# Editing a minibinder against a fungal HAD-superfamily hydrolase

The target is HAD-superfamily hydrolase subfamily IA variant 3, from Aspergillus oryzae.

Target sequence: MASFQISTELSSIRLMAKSSAFLPAIVKHWHKYLLSQLDDAGACWGVVTSGTRALVDGWLGVMNLTHPKMLVVAEDVELGKPDPRCYLLGRKRLGLEHSSSLVVLEDAPSGIRAGKAAGFKVIALTTTHSLEQLQEAGADWIVEDLRSLSVKGVVDGRILLEIRDAYQ

Starting minibinder, 83 residues: GRKIDVQIKYDEENPSGAKVEIEKTGDGPVTQEEMREAMFKAFELAPKMIKRLSLKGKPEEEIEAVYNSLEQQILQNLLELQQ

Co-folded model of the target and the binder:
């Protein structure tokens, strides 16, 4: 496995209810850690989900989490993933132009394809799908779960994101 | 003492029929920590089932529909557990 550092403006994170790699850690350890690091760094991040607004609100309530600053839900788009429009809307709602460098965190092939079709780089998690399926969908990096990701710092308004122990 | 049991029951030949069951035993109201523990167990089990379907080569659209259904069921069960 290899380690990488990337410098990027924030891309969306899939709502944690769908990522198993981090459910034991999400509320307690690694997801809370990553989101806290992003917020502490002043990062521009958001959630782009195939779930409905009602589902998201329910999960945030159960998890005792505040609403993300940026949210795209199923009702916001005519076509869901793999159509790229959900991620393009996410970029627009983050206040970023089409030339912005963005990173998408995904655990599903359809989401990976949506992110790539939008022109973004994708870090995939192997929590719900095989390495081979994530590779076939076009992921740029593949890690086991969110524990492989950390914010190393902020330089000139850009986030340095470390990707540890990537399968690719 | 209180015990929270979390199960996902499914048939590999009909995964769209998968059911999440979260049940409590014992006395007293369900605490917030018990709710979080049940959530942790459910989101340990659901993704493992989804990955099993993926490794068996089920169509991607079917897998994602099942996962969305399980997510909705987990939320519903947790909300009912609060009562």
């Amino acid at each position: 496995m290899a380690s990488f550092q990337i410098s990027t403006e924030l891309s969306s994170i899939r709502l944690m209810a769908k990522s198993s790699a981090f459910l034991p850690a999400i509320v307690k350890h690694w997801h809370k850690y990553l989101l806290s690091q992003l917020d502490d760094a002043g990062a521009c991040w958001g959630v782009v989900t195939s779930g409905t607004r009602a589902l998201v609100d329910g999960w945030l309530g159960v998890m005792n989490l505040t609403h993300p600053k940026m949210l795209v839900v199923a009702e916001d788009v005519e076509l869901g993933k793999p159509d790229p429009r959900c991620y393009l809307l996410g970029r627009k709602r983050l206040g970023l132009e089409h030339s912005s460098s963005l990173v998408v965190l995904e655990d599903a092939p359809s989401g990976i394809r949506a992110g790539k079709a939008a022109g973004f780089k994708v870090i995939a998690l192997t929590t719900t799908h095989s390495l081979e399926q994530l590779q076939e969908a076009g992921a740029d990096w593949i890690v086991e779960d969110l524990r492989s990701l950390s914010v190393k710092g902020v330089v000139d308004g850009r986030i340095l994101l470390e990707i540890r122990d990537a399968y690719q | 003492g209180r015990k929270i049991d979390v199960q996902i029951k499914y048939d590999e030949e009909n995964p769209s029929g998968a059911k999440v069951e979260i049940e409590k035993t014992g006395d007293g109201p369900v605490t917030q920590e018990e709710m979080r523990e049940a959530m942790f167990k459910a989101f340990e089990l659901a993704p493992k089932m989804i990955k099993r379907l993926s490794l068996k080569g089920k169509p991607e659209e079917e897998i994602e529909a099942v996962y969305n259904s399980l997510e909705q069921q987990i939320l519903q069960n947790l909300l009912e557990l609060q009562q």

The target site has a hydrophobic stretch (Leu55, Trp59, Val62 and Met63), a helix bearing Pro24, Val27 and Lys28, and a more polar region around Ser110, Arg113 and the Thr126–Ser130 loop. The binder meets it with two helices.

All structures and outcomes here come from computation, not experiment. Each variant is built on the best design so far, the incumbent, and compared with it. From here on, residues are the binder's unless marked as the target's.

## 1. Positions 64 and 78, helix 2

Problem: How does Glu64→Tyr + Leu78→Ala affect the bound state?

Solution: It is predicted to be destabilised. Tyr64 gives up the glutamate's hydrogen bonding to target Ser110, and Ala78 no longer reaches target Trp59. Either loss could be responsible, and the incumbent stays.

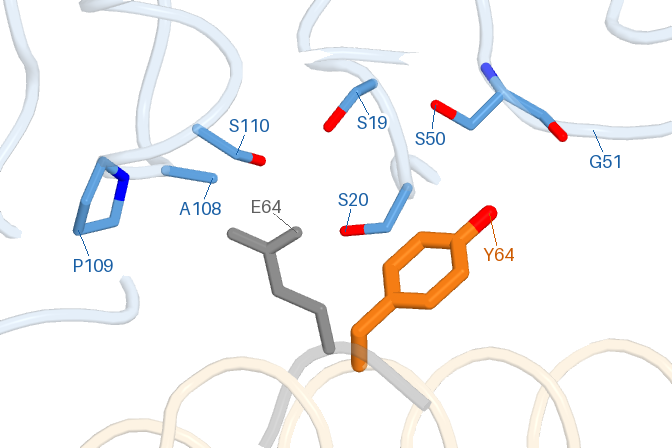
Glu64→Tyr, with the old side chain in gray, the new in orange, and target residues including Ser20, Ser50 and Ser110 in blue. Only one of the repeated predictions is pictured each time, with dashes for its possible hydrogen bonds; some don't hold up in repeat predictions, and the text doesn't count them.

## 2. Positions 36 and 67, both helices

Problem: Is Arg36→Asn + Tyr67→Glu likely to strengthen binding?

Solution: No, the prediction is neutral, so neither edit is kept. Asn36 loses a hydrogen bond to the backbone of target Met63. Glu67 trades target Lys18 and Thr128 for Ala21 and sits near the like charge of target Asp107. The contacts don't explain why this costs so little.

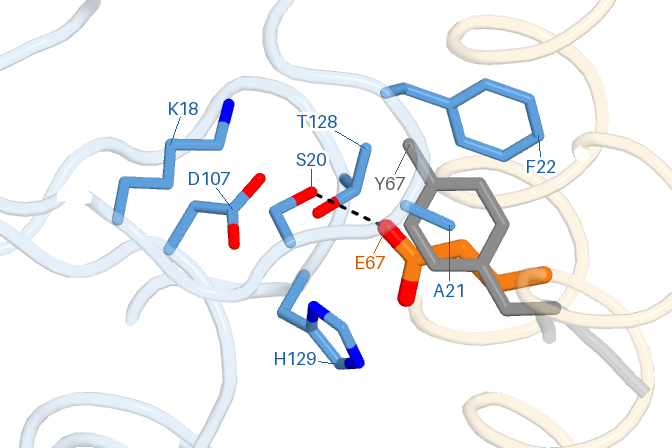
Tyr67→Glu beside target Lys18, Ala21, Asp107 and Thr128.

## 3. Positions 47, 60 and 64, both helices

Problem: Would you keep the Pro47→Ala + Glu60→Asp + Glu64→Leu variant or drop it?

Solution: Drop it; predicted binding suffers badly, and the binder cannot be placed reliably. In the incumbent, Glu60 forms a salt bridge with target Arg113 and Glu64 hydrogen-bonds to target Ser110. Shortening one acid and making the other hydrophobic may undo this polar attachment.

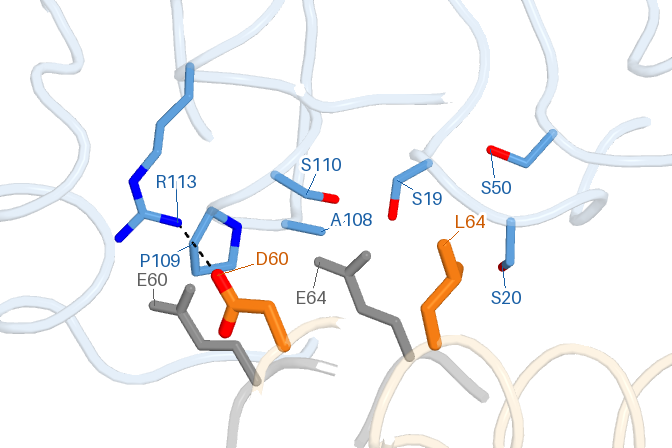
Glu60→Asp + Glu64→Leu with target Pro109, Ser110 and Arg113.

## 4. Positions 36, 50 and 60, both helices

Problem: What does Arg36→Asp + Ile50→Lys + Glu60→Tyr do to the bound state?

Solution: The modelled complex is less stable. Asp36 gains a salt bridge to target Lys28, but Tyr60 loses the one to target Arg113. Lys50 leaves target Thr128, and neighbouring Lys51 also lets go of that loop. The losses apparently outweigh the gain.

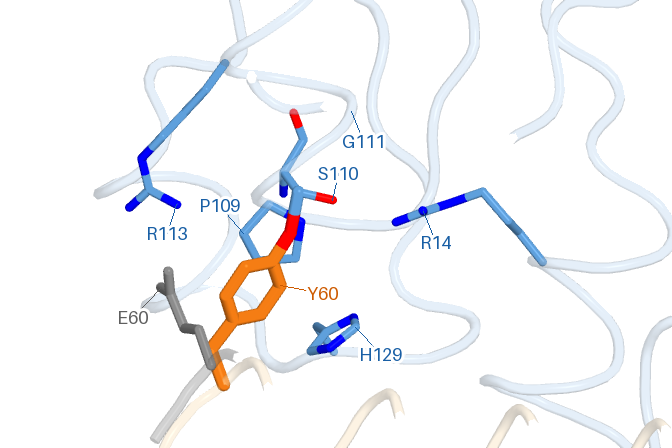
Glu60→Tyr beside target Pro109, Ser110 and Arg113.

## 5. Positions 54 and 68, both helices

Problem: Should Ser54→Thr + Asn68→Asp tighten binding?

Solution: No, it is expected to weaken it. Ser54 hydrogen-bonds to target Ser130 and Gln133, whereas Thr54 only rests against them, perhaps because its extra methyl misaligns the hydroxyl. Asp68 also loses a faint contact with target Lys18.

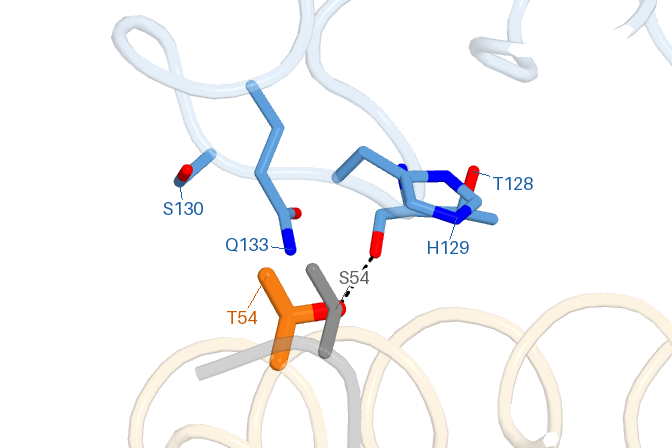
Ser54→Thr with target His129, Ser130 and Gln133.

## 6. Positions 43, 51 and 71, both helices

Problem: Is Phe43→Leu + Lys51→Gln + Glu71→Gln worth keeping?

Solution: Drop it; computed binding suffers. Leu43 still meets target Trp59 and adds target Pro24. However, Gln51 loses the hydrogen bond to the backbone of target Thr126, and Gln71 abandons target Leu55 and Trp59 for Leu23.

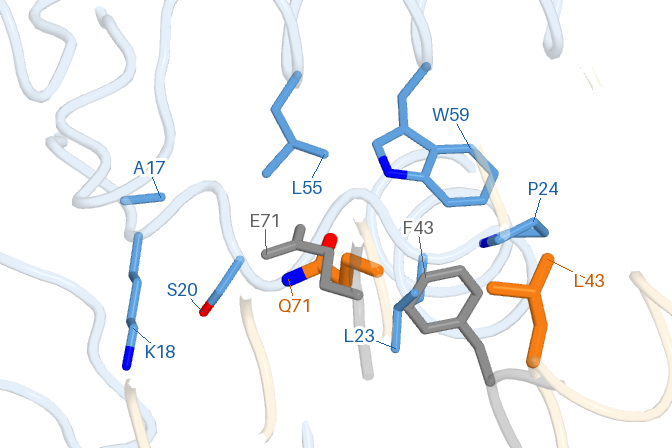
Glu71→Gln + Phe43→Leu among target Leu23, Pro24, Leu55 and Trp59.

## 7. Positions 40, 60 and 78, both helices

Problem: How would you characterise the impact of Phe40→Arg + Glu60→Phe + Leu78→Tyr?

Solution: The bound state is predicted to be greatly destabilised, with no trustworthy arrangement to inspect. Phe60 cannot form a salt bridge with target Arg113, and Arg40 may repel target Lys28. Tyr78 might also crowd the leucine's place against target Trp59.

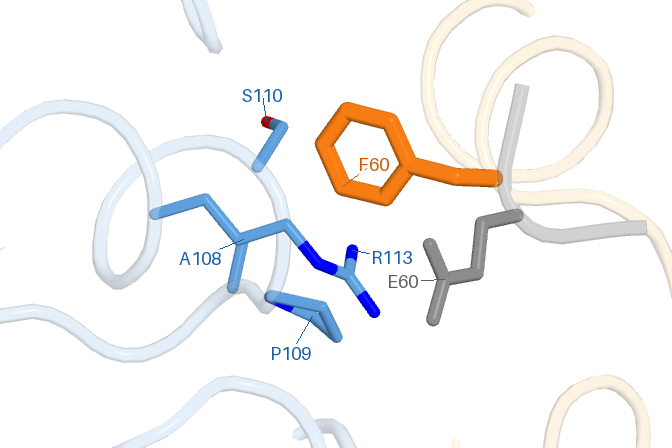
Glu60→Phe laid onto the incumbent's pose, near target Pro109 and Arg113.

## 8. Positions 36 and 60, both helices

Problem: Is Arg36→Gln + Glu60→Arg likely to strengthen binding?

Solution: No, predicted binding is far weaker, and the binder's placement becomes uncertain. Position 36 tolerates asparagine in variant 2, so suspicion falls on Arg60, which would put a positive charge where an acid pairs with target Arg113.

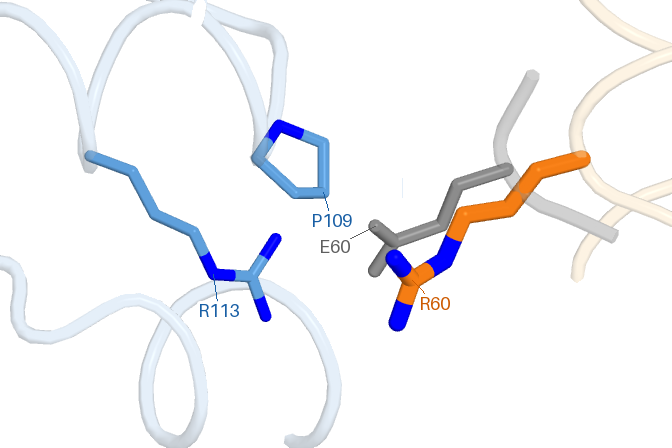
Glu60→Arg with target Pro109 and Arg113.

## 9. Positions 40 and 43, helix 1

Problem: Would you keep or drop Phe40→Asp + Phe43→Met?

Solution: Keep it; predicted binding improves, making this the incumbent. Position 40 exchanges hydrophobic contact with target Val27 for a salt bridge to target Lys28. Position 43, now a flexible methionine, shifts from target Trp59 to target Phe22, Pro24 and Ala25. Charge pairing and fit may both contribute.

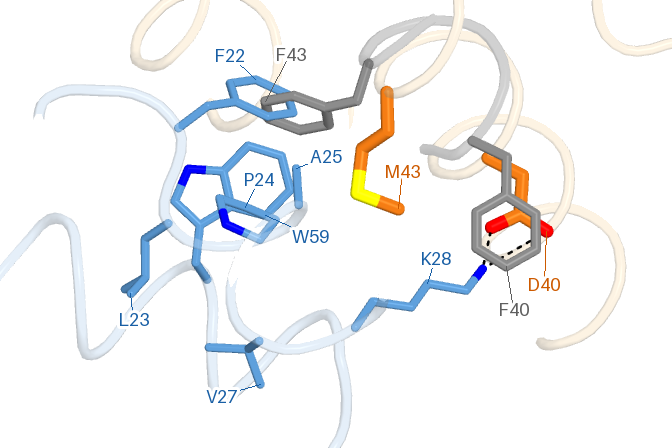
Phe43→Met + Phe40→Asp among target Phe22, Pro24, Lys28 and Trp59.

## 10. Positions 64 and 68, helix 2

Problem: How does the bound state respond to Glu64→Asp + Asn68→Leu?

Solution: It is predicted to be stabilised, and both edits carry forward. The shorter acid still hydrogen-bonds to target Ser110, though no longer to its backbone. Leu68 only brushes target Ser50, Gly51 and Leu55, while Ser54 rearranges its hydrogen bonds. No single contact clearly explains the gain.

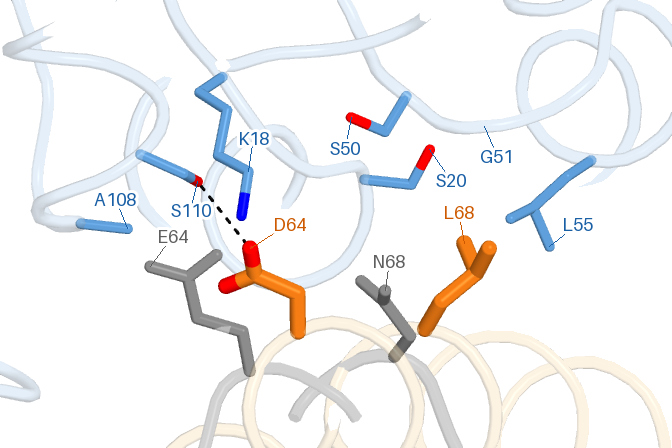
Glu64→Asp + Asn68→Leu with target Ser50, Gly51, Leu55 and Ser110.

## 11. Positions 36 and 47, helix 1

Problem: Should Arg36→Met + Pro47→Ile strengthen binding?

Solution: No, it is expected to be neutral, and the incumbent stays. Met36 removes a positive charge near target Lys28 and lies against target Met63. Ile47 makes firmer contact with target Thr127 than proline does. Both look helpful, so the contacts leave the result unexplained.

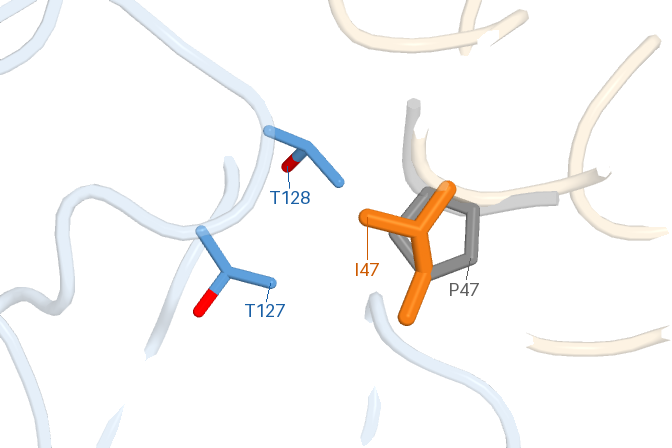
Pro47→Ile beside target Thr127 and Thr128.

## 12. Positions 68, 78 and 79, helix 2

Problem: Does Leu68→Val + Leu78→Asp + Leu79→Trp stay or go?

Solution: It goes; predicted binding falls sharply, leaving no dependable picture of the complex. Leu78 lies against target Trp59, where burying an acid would probably be costly. The edits at 68 and 79, both at the fringe of the interface, may add to the damage.

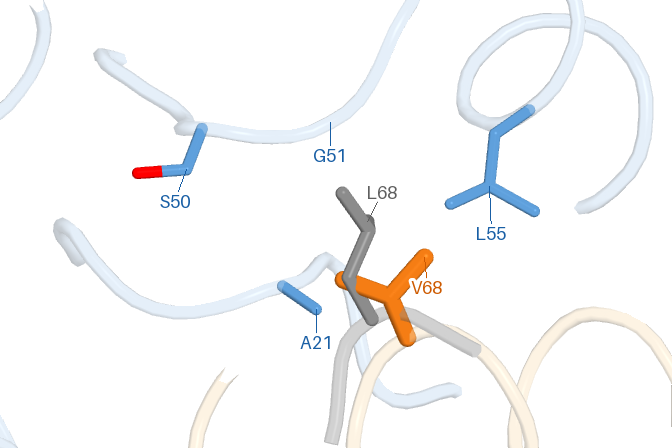
Leu68→Val with target Ser50, Gly51 and Leu55.

## 13. Positions 39, 44 and 47, helix 1

Problem: What is the impact of Met39→Ala + Glu44→Asp + Pro47→Ile on the bound state?

Solution: The modelled complex is stabilised and becomes the incumbent. Asp44 forms a salt bridge to target Lys28, where glutamate has no lasting contact. Ile47 nestles among target Pro24, Thr127 and Thr128. Ala39 keeps target Trp59 but releases target Val62 and Met63, which Gln32 and Arg36 pick up. Ile47 also appears in neutral variant 11, so it may not be enough alone.

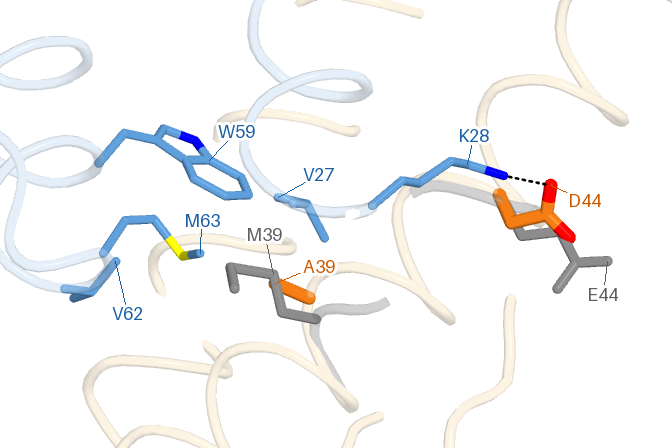
Met39→Ala + Glu44→Asp with target Lys28, Trp59, Val62 and Met63.

## 14. Positions 40, 60 and 68, both helices

Problem: Is Asp40→Ser + Glu60→Tyr + Leu68→Phe likely to improve binding?

Solution: No, the prediction is weaker binding. Ser40 hydrogen-bonds to target Lys28 and Phe68 leans on target Leu55, but Tyr60 again forfeits the salt bridge to target Arg113. Aromatic contact with target Pro109 and Ser110 seems a poor substitute.

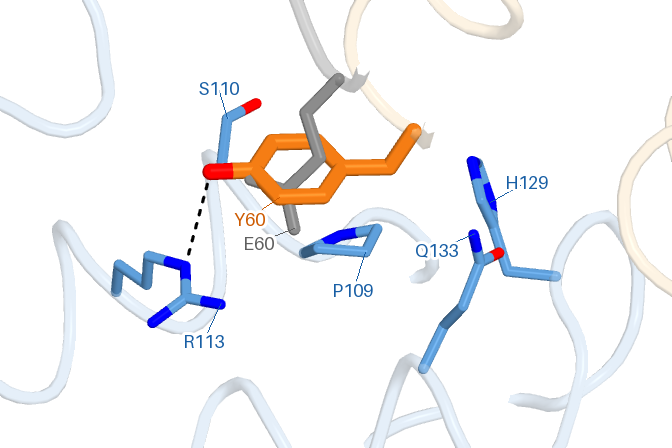
Glu60→Tyr near target Pro109, Ser110 and Arg113.

## 15. Positions 35 and 79, both helices

Problem: Would you keep Met35→Ile + Leu79→Ile?

Solution: Either way; computed binding hardly shifts, so the incumbent stands. Position 35 grazes target Val62 before and after, while position 79 loosens its contact with it. These peripheral positions seem to tolerate modest hydrophobic swaps.

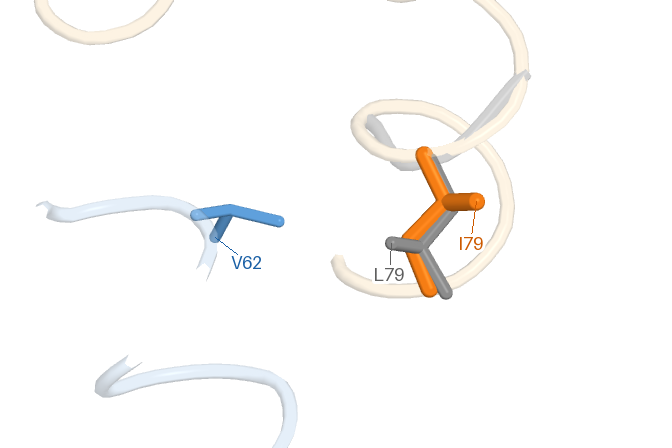
Leu79→Ile beside target Val62.

## 16. Positions 39, 40 and 50, helix 1

Problem: How does Ala39→Leu + Asp40→Trp + Ile50→His affect the bound state?

Solution: It is predicted to be strongly destabilised, although each new side chain keeps its predecessor's partners. Trp40 removes an acid beside target Lys28, and His50 reaches target His129 as Ser54 loses contact with target Thr128 and His129. Crowding is plausible, but the contacts don't account for so large a drop.

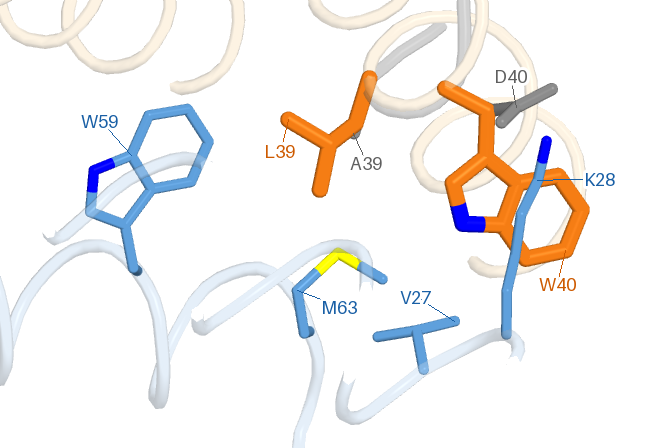
Asp40→Trp + Ala39→Leu with target Val27, Lys28, Trp59 and Met63.

## 17. Positions 74 and 79, helix 2

Problem: Should Ile74→Leu + Leu79→Phe tighten binding?

Solution: No, it is expected to weaken it greatly. Leu74 still meets target Trp59, while Phe79 only skims target Gly58 and Val62. On the other helix, Asp44 loses its salt bridge to target Lys28, which suggests that the binder sits differently.

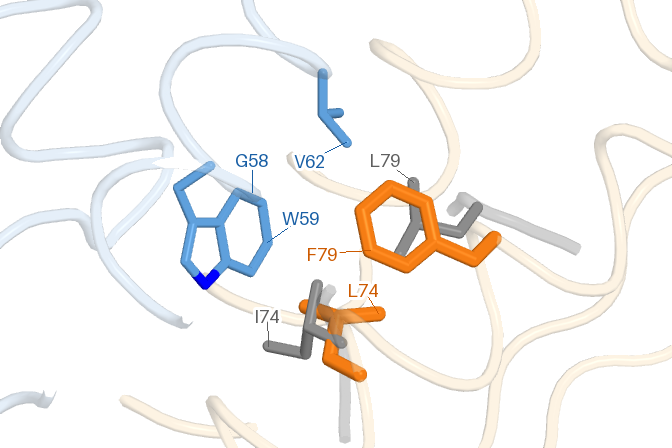
Ile74→Leu + Leu79→Phe near target Gly58, Trp59 and Val62.

## 18. Positions 36, 67 and 68, both helices

Problem: Would you keep or drop Arg36→Asp + Tyr67→Lys + Leu68→Asn?

Solution: Drop it; predicted binding suffers. Lys67 pairs with target Asp107 but gives up the tyrosine's contact with target Ser20 and Thr128, and Asn68 remains marginal. Asp36 pairs with target Lys28 while Asp44 loses it, so that salt bridge merely changes hands.

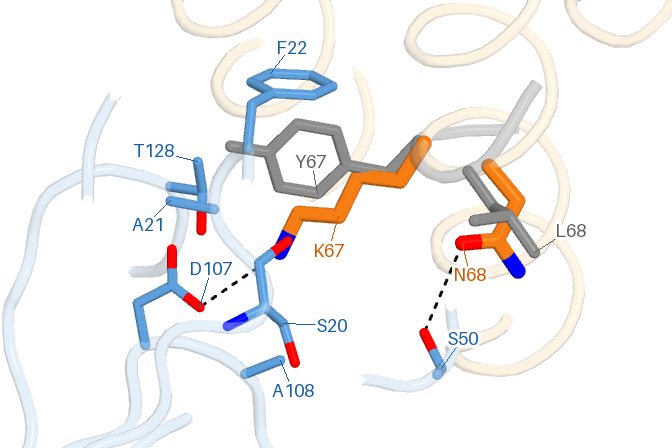
Tyr67→Lys + Leu68→Asn among target Phe22, Ser50, Asp107 and Thr128.

## What this target wants

The best design is variant 13, predicted to bind far better than the start. It carries Met39→Ala + Phe40→Asp + Phe43→Met + Glu44→Asp + Pro47→Ile + Glu64→Asp + Asn68→Leu.

Final sequence: GRKIDVQIKYDEENPSGAKVEIEKTGDGPVTQEEMREAADKAMDLAIKMIKRLSLKGKPEEEIDAVYLSLEQQILQNLLELQQ

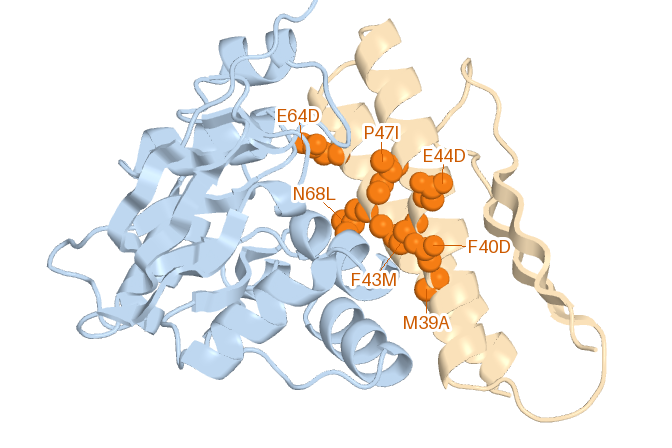
The final complex, with the target pale blue, the binder pale orange and side chains that differ from the start as orange spheres.

Every variant combines edits, so preferences at single positions are inferences. The predictions favour acids facing the target's basic and polar groups: Glu60 at target Arg113, Asp64 at target Ser110, and Asp40 and Asp44 near target Lys28.

Around target Trp59 they favour nonpolar side chains, namely a small Ala39 and a flexible Met43 alongside Ile74, Leu75 and Leu78. At the target's Thr126–Ser130 loop, they favour Ile47 and Ile50 for packing, with Lys51 and Ser54 hydrogen-bonding to its backbone. Positions 35 and 36 look more forgiving, although both variants with Asp36 fare worse.

The predictions argue against replacing Glu60 or Leu78, putting polar residues at 50, placing arginine or tryptophan at 40, and adding a salt bridge at the expense of an existing one.